Designing a nanobody against an XRE family transcriptional regulator

How can a binder settle on a surface crowded with negative charge? This site on an XRE family transcriptional regulator from Enterobacterales is mostly helical, with glutamates and aspartates scattered among nonpolar side chains. Covering it takes water away from those carboxylates, so a binder must offer them other polar partners while fitting the greasy patches between them.

Target sequence: MLKSSEVKLAKIIADLAIFLEFTSEELLDPDAAVEAMEQVAAELQLLDDEERSNLANIFIDLSNEYEGDKSEYVRDLPESLGLI

Starting nanobody: QVQLQESGGGLVMTGGSLRLSCAVSGRTYRGFGMAWFRQAPGKEREFVSGMNRSGEETYSADSVKDRFTISRDKTKNTVYLQMNSLKPEDTAVYYCAARNSYAFNGIPEESGYKYWGQGTQVTVSS

Predicted starting complex, target first:
Amino acid sequence: MLKSSEVKLAKIIADLAIFLEFTSEELLDPDAAVEAMEQVAAELQLLDDEERSNLANIFIDLSNEYEGDKSEYVRDLPESLGLI
Amino acid sequence: QVQLQESGGGLVMTGGSLRLSCAVSGRTYRGFGMAWFRQAPGKEREFVSGMNRSGEETYSADSVKDRFTISRDKTKNTVYLQMNSLKPEDTAVYYCAARNSYAFNGIPEESGYKYWGQGTQVTVSS
Repeated sequence: MLKSSEVKLAKIIADLAIFLEFTSEELLDPDAAVEAMEQVAAELQLLDDEERSNLANIFIDLSNEYEGDKSEYVRDLPESLGLI
Repeated sequence: QVQLQESGGGLVMTGGSLRLSCAVSGRTYRGFGMAWFRQAPGKEREFVSGMNRSGEETYSADSVKDRFTISRDKTKNTVYLQMNSLKPEDTAVYYCAARNSYAFNGIPEESGYKYWGQGTQVTVSS
């Protein structure tokens, strides 16, 4: 059963990931941004299969709340975070 | 669509060096996890060397770890494989491969790499 808090936490992750990916390279070192996301992905590998699948589905649903490149990026998070 | 194009293959004498390049185009995100694989005639394709998406961690198969080095240019549009002290058994088609993943949990299986180049032939003669 998906909890409201899981959806809210997933949205926070998505919004931070978007910040790290889409902030200009003049303001944010792209290598540092990728390293931060690698740490996020490493922690998410501690989830079991059901937890990973549930989170992946939440990201797919959340992608519809964004536009253009950001929506596509969020839709790709299950793959890029290693949840599937 | 991501496209990978290898170059730098050719014929080289035993003990020689080559540097392979892999041009990455069409990418939509900040970098990819990158790897080099190779396939000798009649053999399975095997992992050679790889790097995580940030480039902070690199890994090489035991058979090449002292001789081959993976690297990437500052723009992240070109990945290199420096091959030193080449041996006849290094003769193979070398492939550049990419994966859209921040996760790194060891040497990913070949199936974890979604984007592949067409390969470049390296031939090491006596």

All structures and outcomes here are model predictions, and none has been checked by experiment. Residues are numbered sequentially along each chain, not by an antibody scheme. Mutations are always in the binder, and each step is compared with the current lead, the best design so far.

Step 1. Problem: Binder Arg30 in CDR1 hydrogen-bonds to the target backbone at Leu20, Glu21 and Thr23. Ser54 in CDR2 bonds to target Glu38. Tyr102 in CDR3 lies against target Val34, Met37, Glu38 and Ser80 and bonds to Tyr73. What does p.Arg30Tyr/p.Ser54Gly/p.Tyr102Phe do? Solution: It is predicted to be harmful, and no reliable pose emerges. All three loops give up hydrogen-bonding groups, so the blame cannot be assigned to one.

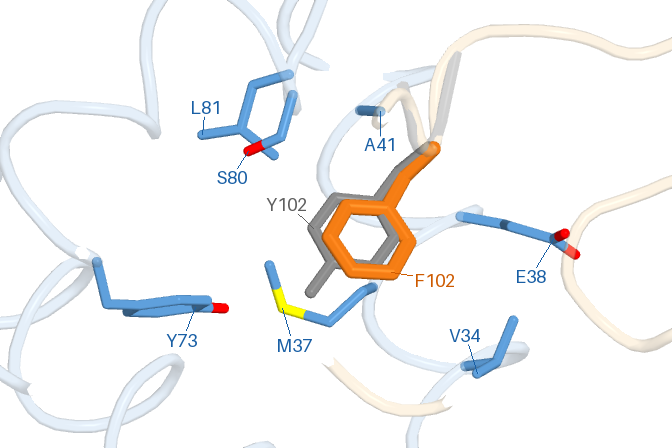
The p.Tyr102Phe site near target Met37, Glu38 and Tyr73, with the old side chain gray, the new one orange and target residues blue. Throughout, dashed lines are the polar contacts of just the one model drawn; the text counts only contacts that most of the models share.

Step 2. Problem: Between the binder's Arg30 and Tyr102 contacts, the target also offers its Ser80 backbone, to which binder Ser101 bonds. How does p.Arg30Asn/p.Ser101Asn/p.Tyr102Ala fare? Solution: The set is predicted to be very harmful, leaving the placement uncertain. Asparagine probably lacks arginine's reach, and alanine cannot cover the patch beneath the ring.

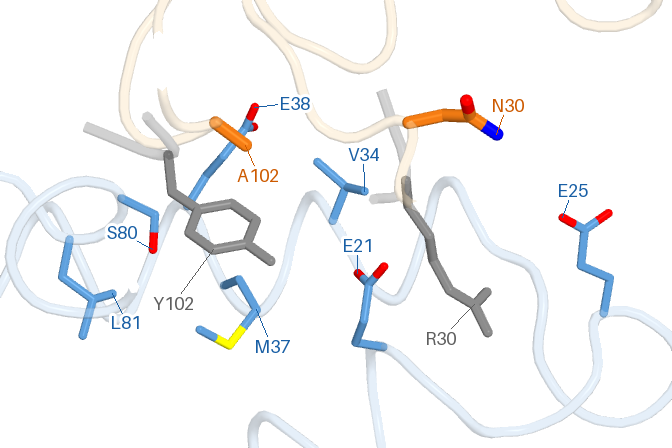
The p.Arg30Asn/p.Tyr102Ala sites, superimposed on the lead, near target Glu21, Val34 and Met37.

Step 3. Problem: Binder Phe32 in CDR1 has no steady target contact, while Glu56 in CDR2 rests against the like-charged target Glu35. What follows from p.Phe32Tyr/p.Glu56Asp? Solution: The pair is predicted to be helpful and becomes the current lead. Tyr32 makes no steady contact either. Asp56 no longer presses on Glu35 but lies near both it and target Glu38, and binder Lys114 loses its salt bridge to target Glu79. These contacts do not explain the gain.

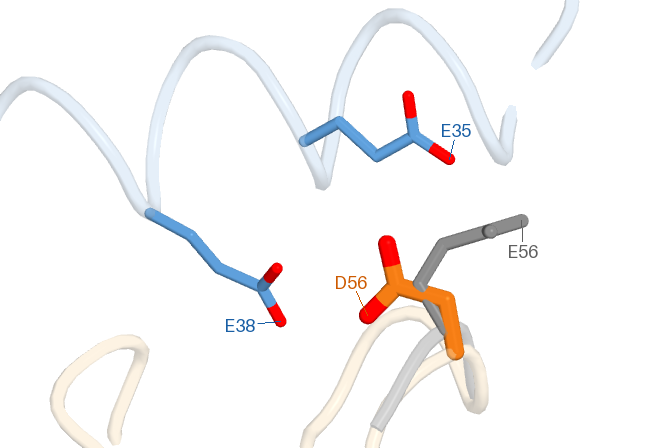
The p.Glu56Asp site beside target Glu35 and Glu38.

Step 4. Problem: Binder Asn52 in CDR2 bonds to target Glu38, Tyr102 bonds to target Tyr73, and Ala103 in CDR3 only grazes target Ala41, Gln45 and Ser80. What comes of p.Asn52Thr/p.Tyr102Phe/p.Ala103Leu? Solution: This is predicted to be harmful. Phe102 keeps the ring's packing, Leu103 meets target Ala41, Gln45 and Gly82, and the Lys114 salt bridge returns. However, the Tyr73 bond disappears, and both Thr52 and the backbone of binder Arg53 fail to bond to Glu38. The polar losses may outweigh the added packing.

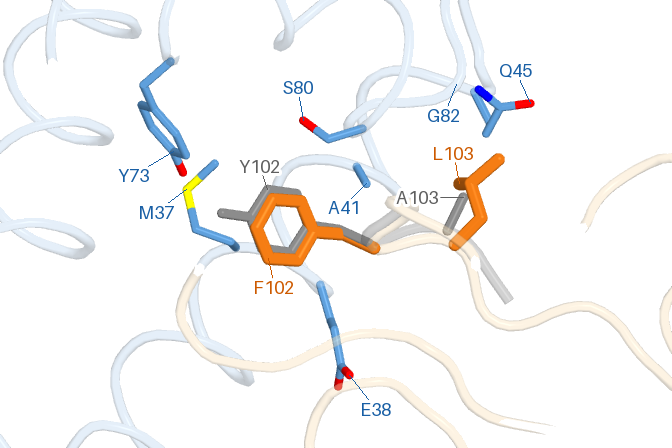
The p.Tyr102Phe/p.Ala103Leu sites near target Met37, Gln45 and Tyr73.

Step 5. Problem: Binder Tyr29 in CDR1 rests on target Glu21, Tyr73 and Asp76 and bonds to Asp76, while Tyr102 covers the patch around target Met37. What is the effect of p.Tyr29Lys/p.Tyr102Arg? Solution: The prediction is very harmful, with no dependable pose. Although positive charge suits an acidic surface in general, flexible chains seem poor substitutes for these rings.

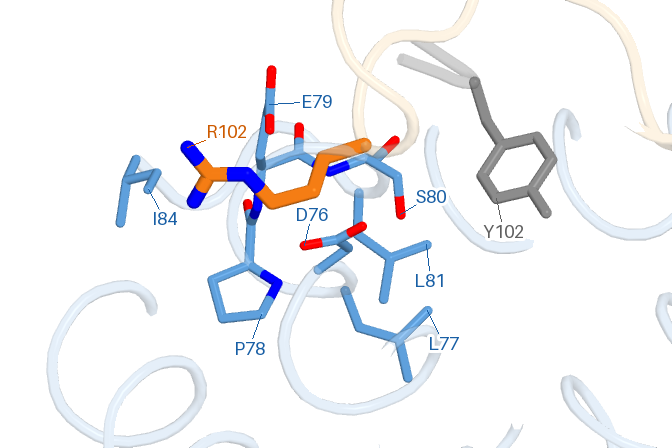
The p.Tyr102Arg site, superimposed on the lead, near target Asp76, Glu79 and Ser80.

Step 6. Problem: Besides bonding to the backbone, binder Arg30 lies against target Glu21 and Pro30. Asn105 in CDR3 just brushes target Gln45. How does p.Arg30Leu/p.Asn105Leu compare? Solution: It is predicted to be very harmful, and the model cannot place the binder with confidence. Position 30 is the likelier cause, since leucine's side chain can pack but cannot donate hydrogen bonds.

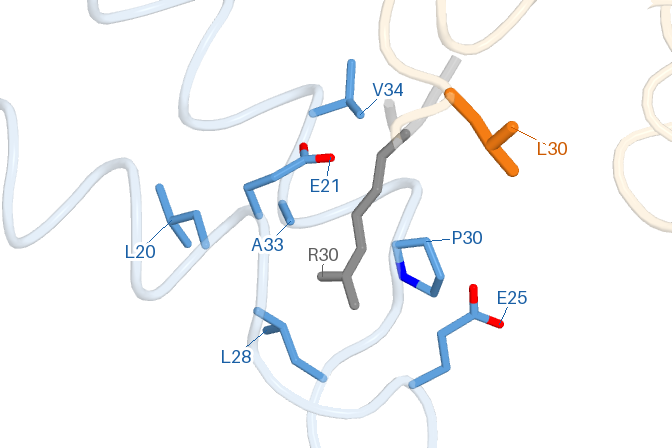
The p.Arg30Leu site, superimposed on the lead, near target Leu20, Glu21 and Pro30.

Step 7. Problem: In the current lead, binder Ser101 lightly touches target Glu79, Ser80 and Gly82, Tyr102 sits on the Met37 patch, and Asn105 grazes target Gln45. What happens with p.Ser101Gly/p.Tyr102Arg/p.Asn105Ser? Solution: The combination is predicted to be harmful, and the binder docks differently. Arg102 now meets target Glu25, Gly101 brushes target Pro30, and Ser105 has no steady partner. Losing the ring plausibly frees CDR3 from its original seat.

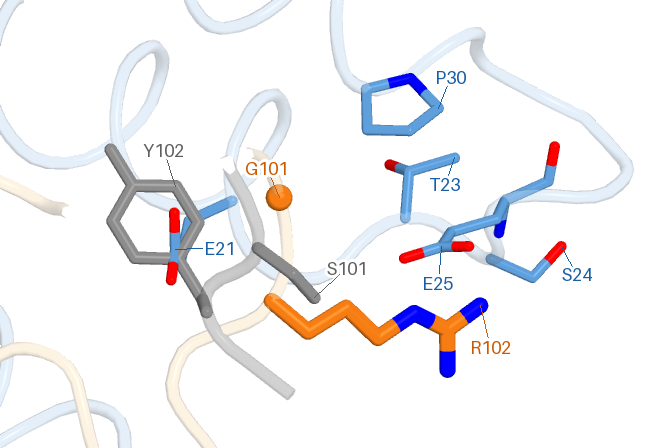
The p.Tyr102Arg/p.Ser101Gly sites, with both designs superimposed, near target Glu25 and Pro30.

Step 8. Problem: Binder Arg30 bonds to target Glu21 through its own backbone as well as its side chain. What does p.Arg30Pro do alone? Solution: This single mutation is predicted to be very harmful, and no trustworthy pose remains. Proline has neither a guanidinium group nor a backbone NH to donate, and it may also bend CDR1.

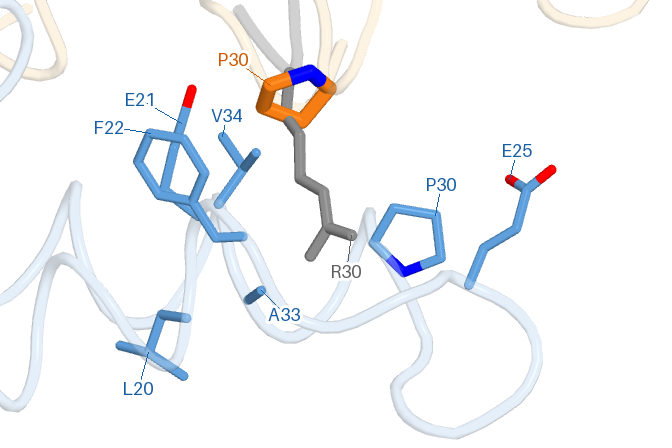
The p.Arg30Pro site near target Leu20, Glu21 and Pro30.

Step 9. Problem: Binder Ser54 touches target Val34 and bonds to Glu38, while Ser101 and Ala103 make only glancing contacts around target Ser80. What results from p.Ser54Ala/p.Ser101Pro/p.Ala103Pro? Solution: Together they are predicted to be very harmful, and the pose is unresolved. The missing hydroxyl at position 54 could matter, as could prolines constraining the backbone on either side of Tyr102.

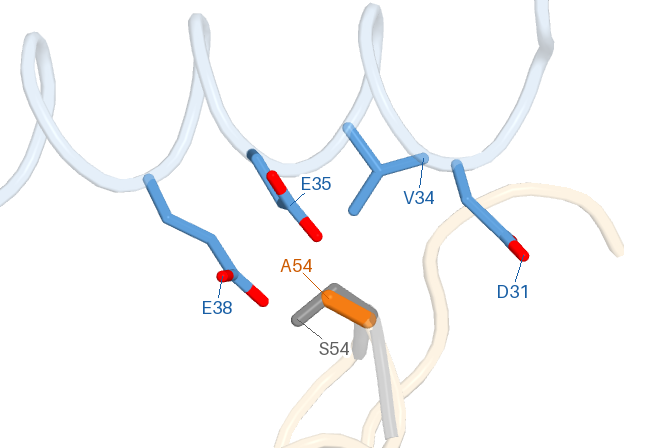
The p.Ser54Ala site, superimposed on the lead, near target Val34 and Glu38.

Step 10. Problem: Binder Arg30 meets the target backbone where a helix gives way to a loop at Thr23. How does p.Arg30Tyr fare by itself? Solution: It is predicted to be very harmful, with no convincing placement. A helix end exposes carbonyl oxygens, and a rigid ring with one hydroxyl probably cannot satisfy them as a charged guanidinium group does.

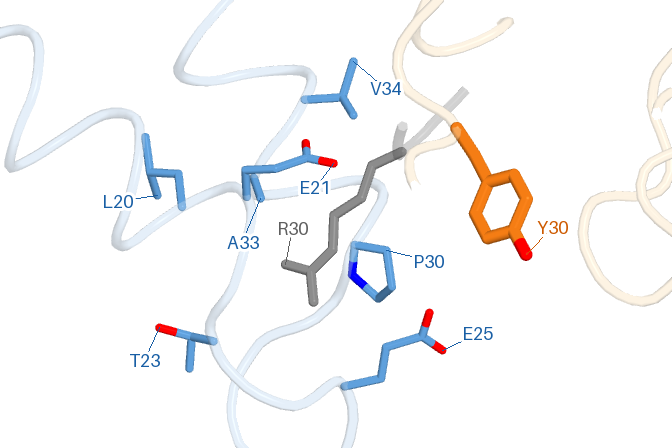
The p.Arg30Tyr site, superimposed on the lead, near target Leu20, Glu21 and Thr23.

Step 11. Problem: Binder Ala103 falls just short of firm contact with target Ala41, Gln45 and Ser80. What does p.Ala103Val change? Solution: Valine is predicted to be helpful and joins the current lead. It settles against Gln45, although binder Arg27 leaves target Glu72 and binder Asn100 loses a backbone bond to Ser80. The extra methyl groups likely fill space that alanine leaves open.

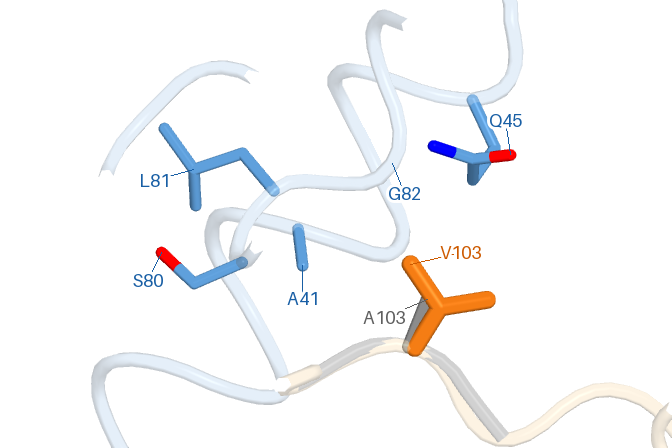
The p.Ala103Val site near target Ala41, Gln45 and Leu81.

Step 12. Problem: Binder Tyr29 bonds to target Asp76, Arg30 holds the helix end, and Asp56 lies near target Glu35 and Glu38. What is the result of p.Tyr29Lys/p.Arg30Tyr/p.Asp56Leu? Solution: The trio is predicted to be very harmful and yields no reliable pose. Any relief of repulsion at position 56 is hidden, and step 10 suggests that the Arg30 mutation could suffice to explain the loss.

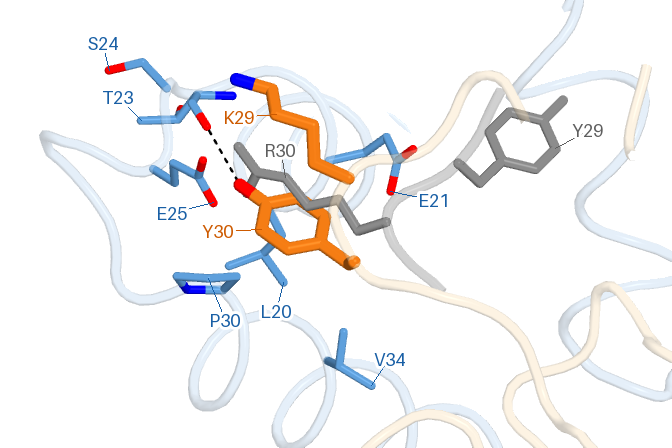
The p.Arg30Tyr/p.Tyr29Lys sites near target Glu21, Thr23 and Glu25.

Step 13. Problem: Binder Tyr29 lies on target Glu21, Tyr73 and Asp76. Asn100 in CDR3 skims target Asp76, Glu79 and Ser80, and Val103 touches target Gln45. What about p.Tyr29Thr/p.Asn100Asp/p.Val103Gly? Solution: The model cannot settle on a pose, and the set is predicted to be very harmful. Two packing side chains shrink while a carboxylate arrives beside target acids, and any of these may contribute.

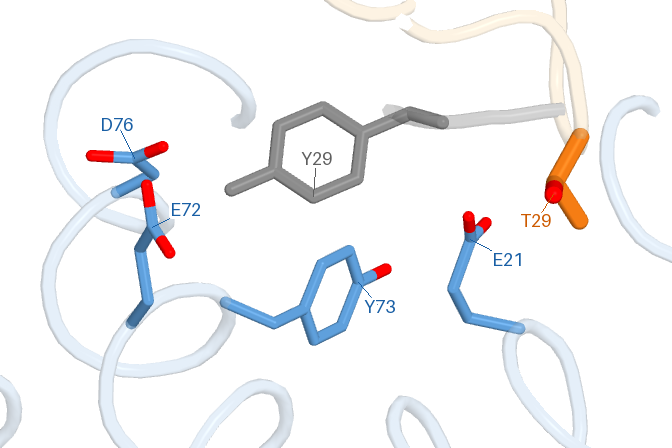
The p.Tyr29Thr site, superimposed on the lead, near target Glu21, Tyr73 and Asp76.

Step 14. Problem: Binder Tyr29 and Ser54 bond to target Asp76 and Glu38 respectively, and Val103 rests on target Gln45. How does p.Tyr29Asp/p.Ser54Ala/p.Val103Ile perform? Solution: It is predicted to be very harmful. Ile103 reaches target Ala41, Gln45 and Leu81, but Asp29 only grazes target Glu21, and Ala54 no longer bonds to Glu38. Binder Tyr102 also slips off target Val34. Lost hydrogen bonds and an acid facing acids probably outweigh the isoleucine's packing.

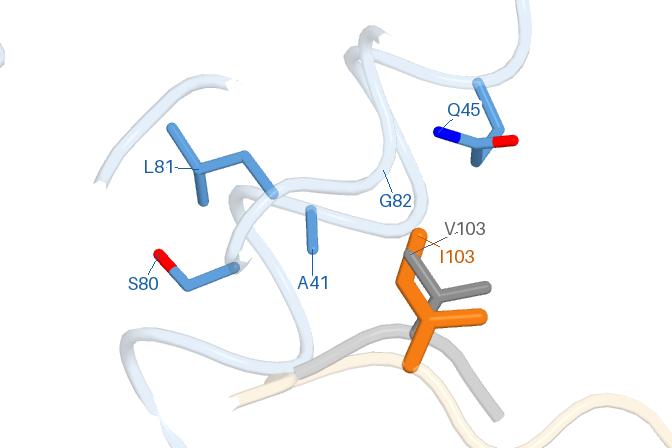
The p.Val103Ile site near target Ala41, Gln45 and Leu81.

Step 15. Problem: Binder Glu57 in CDR2 and Pro108 and Gly112 in CDR3 have no steady target contacts. What does p.Glu57Leu/p.Pro108Ala/p.Gly112Lys bring? Solution: These mutations are predicted to be helpful, and all enter the current lead. None makes steady contact, though Val103 now also touches target Leu81. A less negative binder or a subtly reshaped CDR3 might be responsible, but no mutation is tested separately.

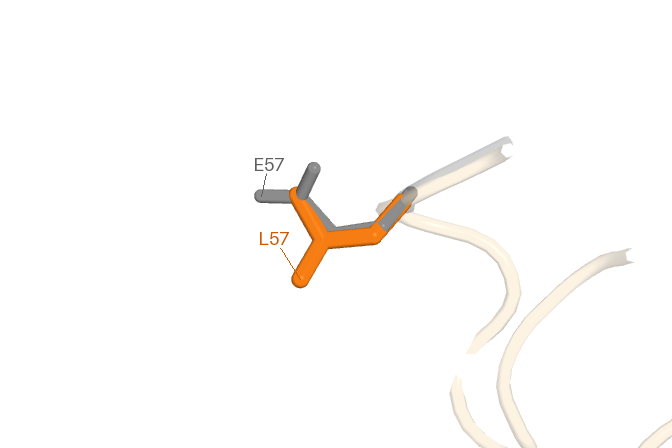
The p.Glu57Leu site, with no target residue near enough to draw.

Step 16. Problem: Binder Tyr29 bonds to target Asp76, Arg30 to the helix end, and Ser54 to target Glu38 while touching Val34 and Glu35. Where does p.Tyr29Leu/p.Arg30Leu/p.Ser54Ile lead? Solution: The outcome is predicted to be very harmful. Leu29 lies on target Glu21 and Phe22, Leu30 on target Pro30, and Ile54 on Val34 and Glu35, but their hydrogen bonds are gone. Binder Asn52 and Arg53 also lose their bonds to Glu38. Nonpolar contact and new salt bridges elsewhere apparently cannot compensate.

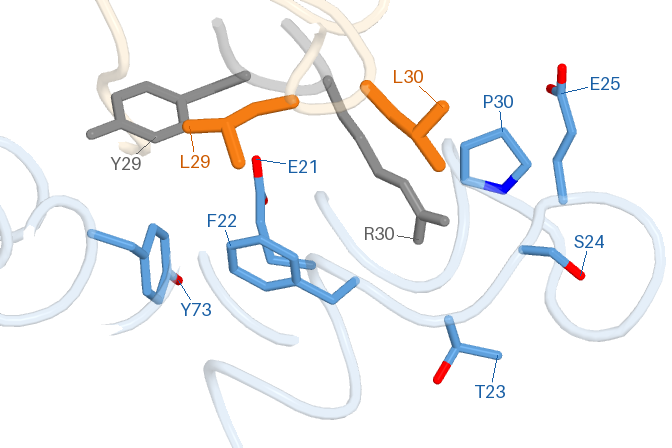
The p.Arg30Leu/p.Tyr29Leu sites near target Glu21, Phe22 and Pro30.

Step 17. Problem: Binder Arg30 spans target Leu20, Glu21, Thr23 and Pro30. What does p.Arg30Ala do? Solution: Alanine is predicted to be very harmful. It only brushes target Glu21 and Val34. Binder Arg53 and Tyr102 engage Glu21 instead, while Tyr29 leaves target Asp76 and Asn52 loses its bond to target Glu38. Arg30 therefore seems to position the wider interface.

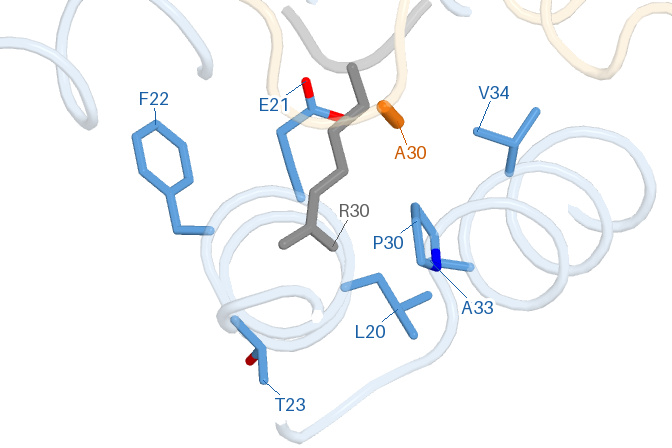
The p.Arg30Ala site near target Leu20, Glu21 and Val34.

The best design is the lead from step 15, carrying p.Phe32Tyr/p.Glu56Asp/p.Glu57Leu/p.Ala103Val/p.Pro108Ala/p.Gly112Lys. It is predicted to be far better than the start, with a confidently modelled interface.

Final nanobody: QVQLQESGGGLVMTGGSLRLSCAVSGRTYRGYGMAWFRQAPGKEREFVSGMNRSGDLTYSADSVKDRFTISRDKTKNTVYLQMNSLKPEDTAVYYCAARNSYVFNGIAEESKYKYWGQGTQVTVSS

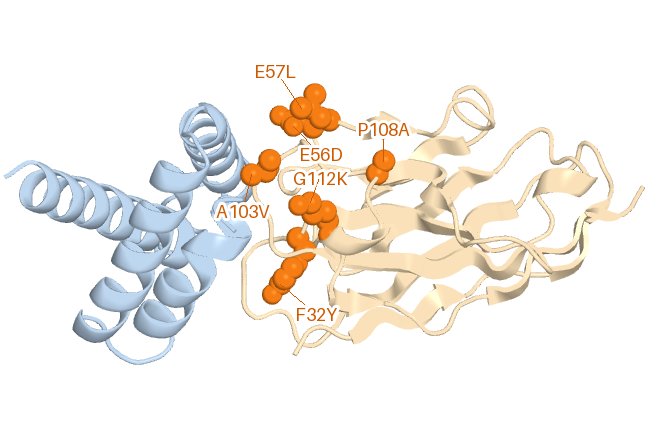
The final complex, with the target pale blue, the binder pale orange and side chains that differ from the start as orange spheres.

What does this target want? The predictions most clearly favor arginine at binder position 30, bonding to the target backbone at Leu20, Glu21 and Thr23. They also favor tyrosines that both pack and hydrogen-bond: Tyr29 against target Asp76, and Tyr102 on the Val34 and Met37 patch beside Tyr73. Small polar residues, binder Asn52 and Ser54, suit target Glu38. The evidence for these four positions comes only from combined mutations.

At binder position 103, valine is favored against target Gln45 and Leu81, while leucine and isoleucine remain untested alone. Binder Lys76 and Lys114 add modelled salt bridges to target Asp31 and Glu79. The predictions argue against replacing Arg30 or trading hydrogen bonds for nonpolar bulk and, less firmly, against acids at positions 29 and 100 or prolines flanking Tyr102.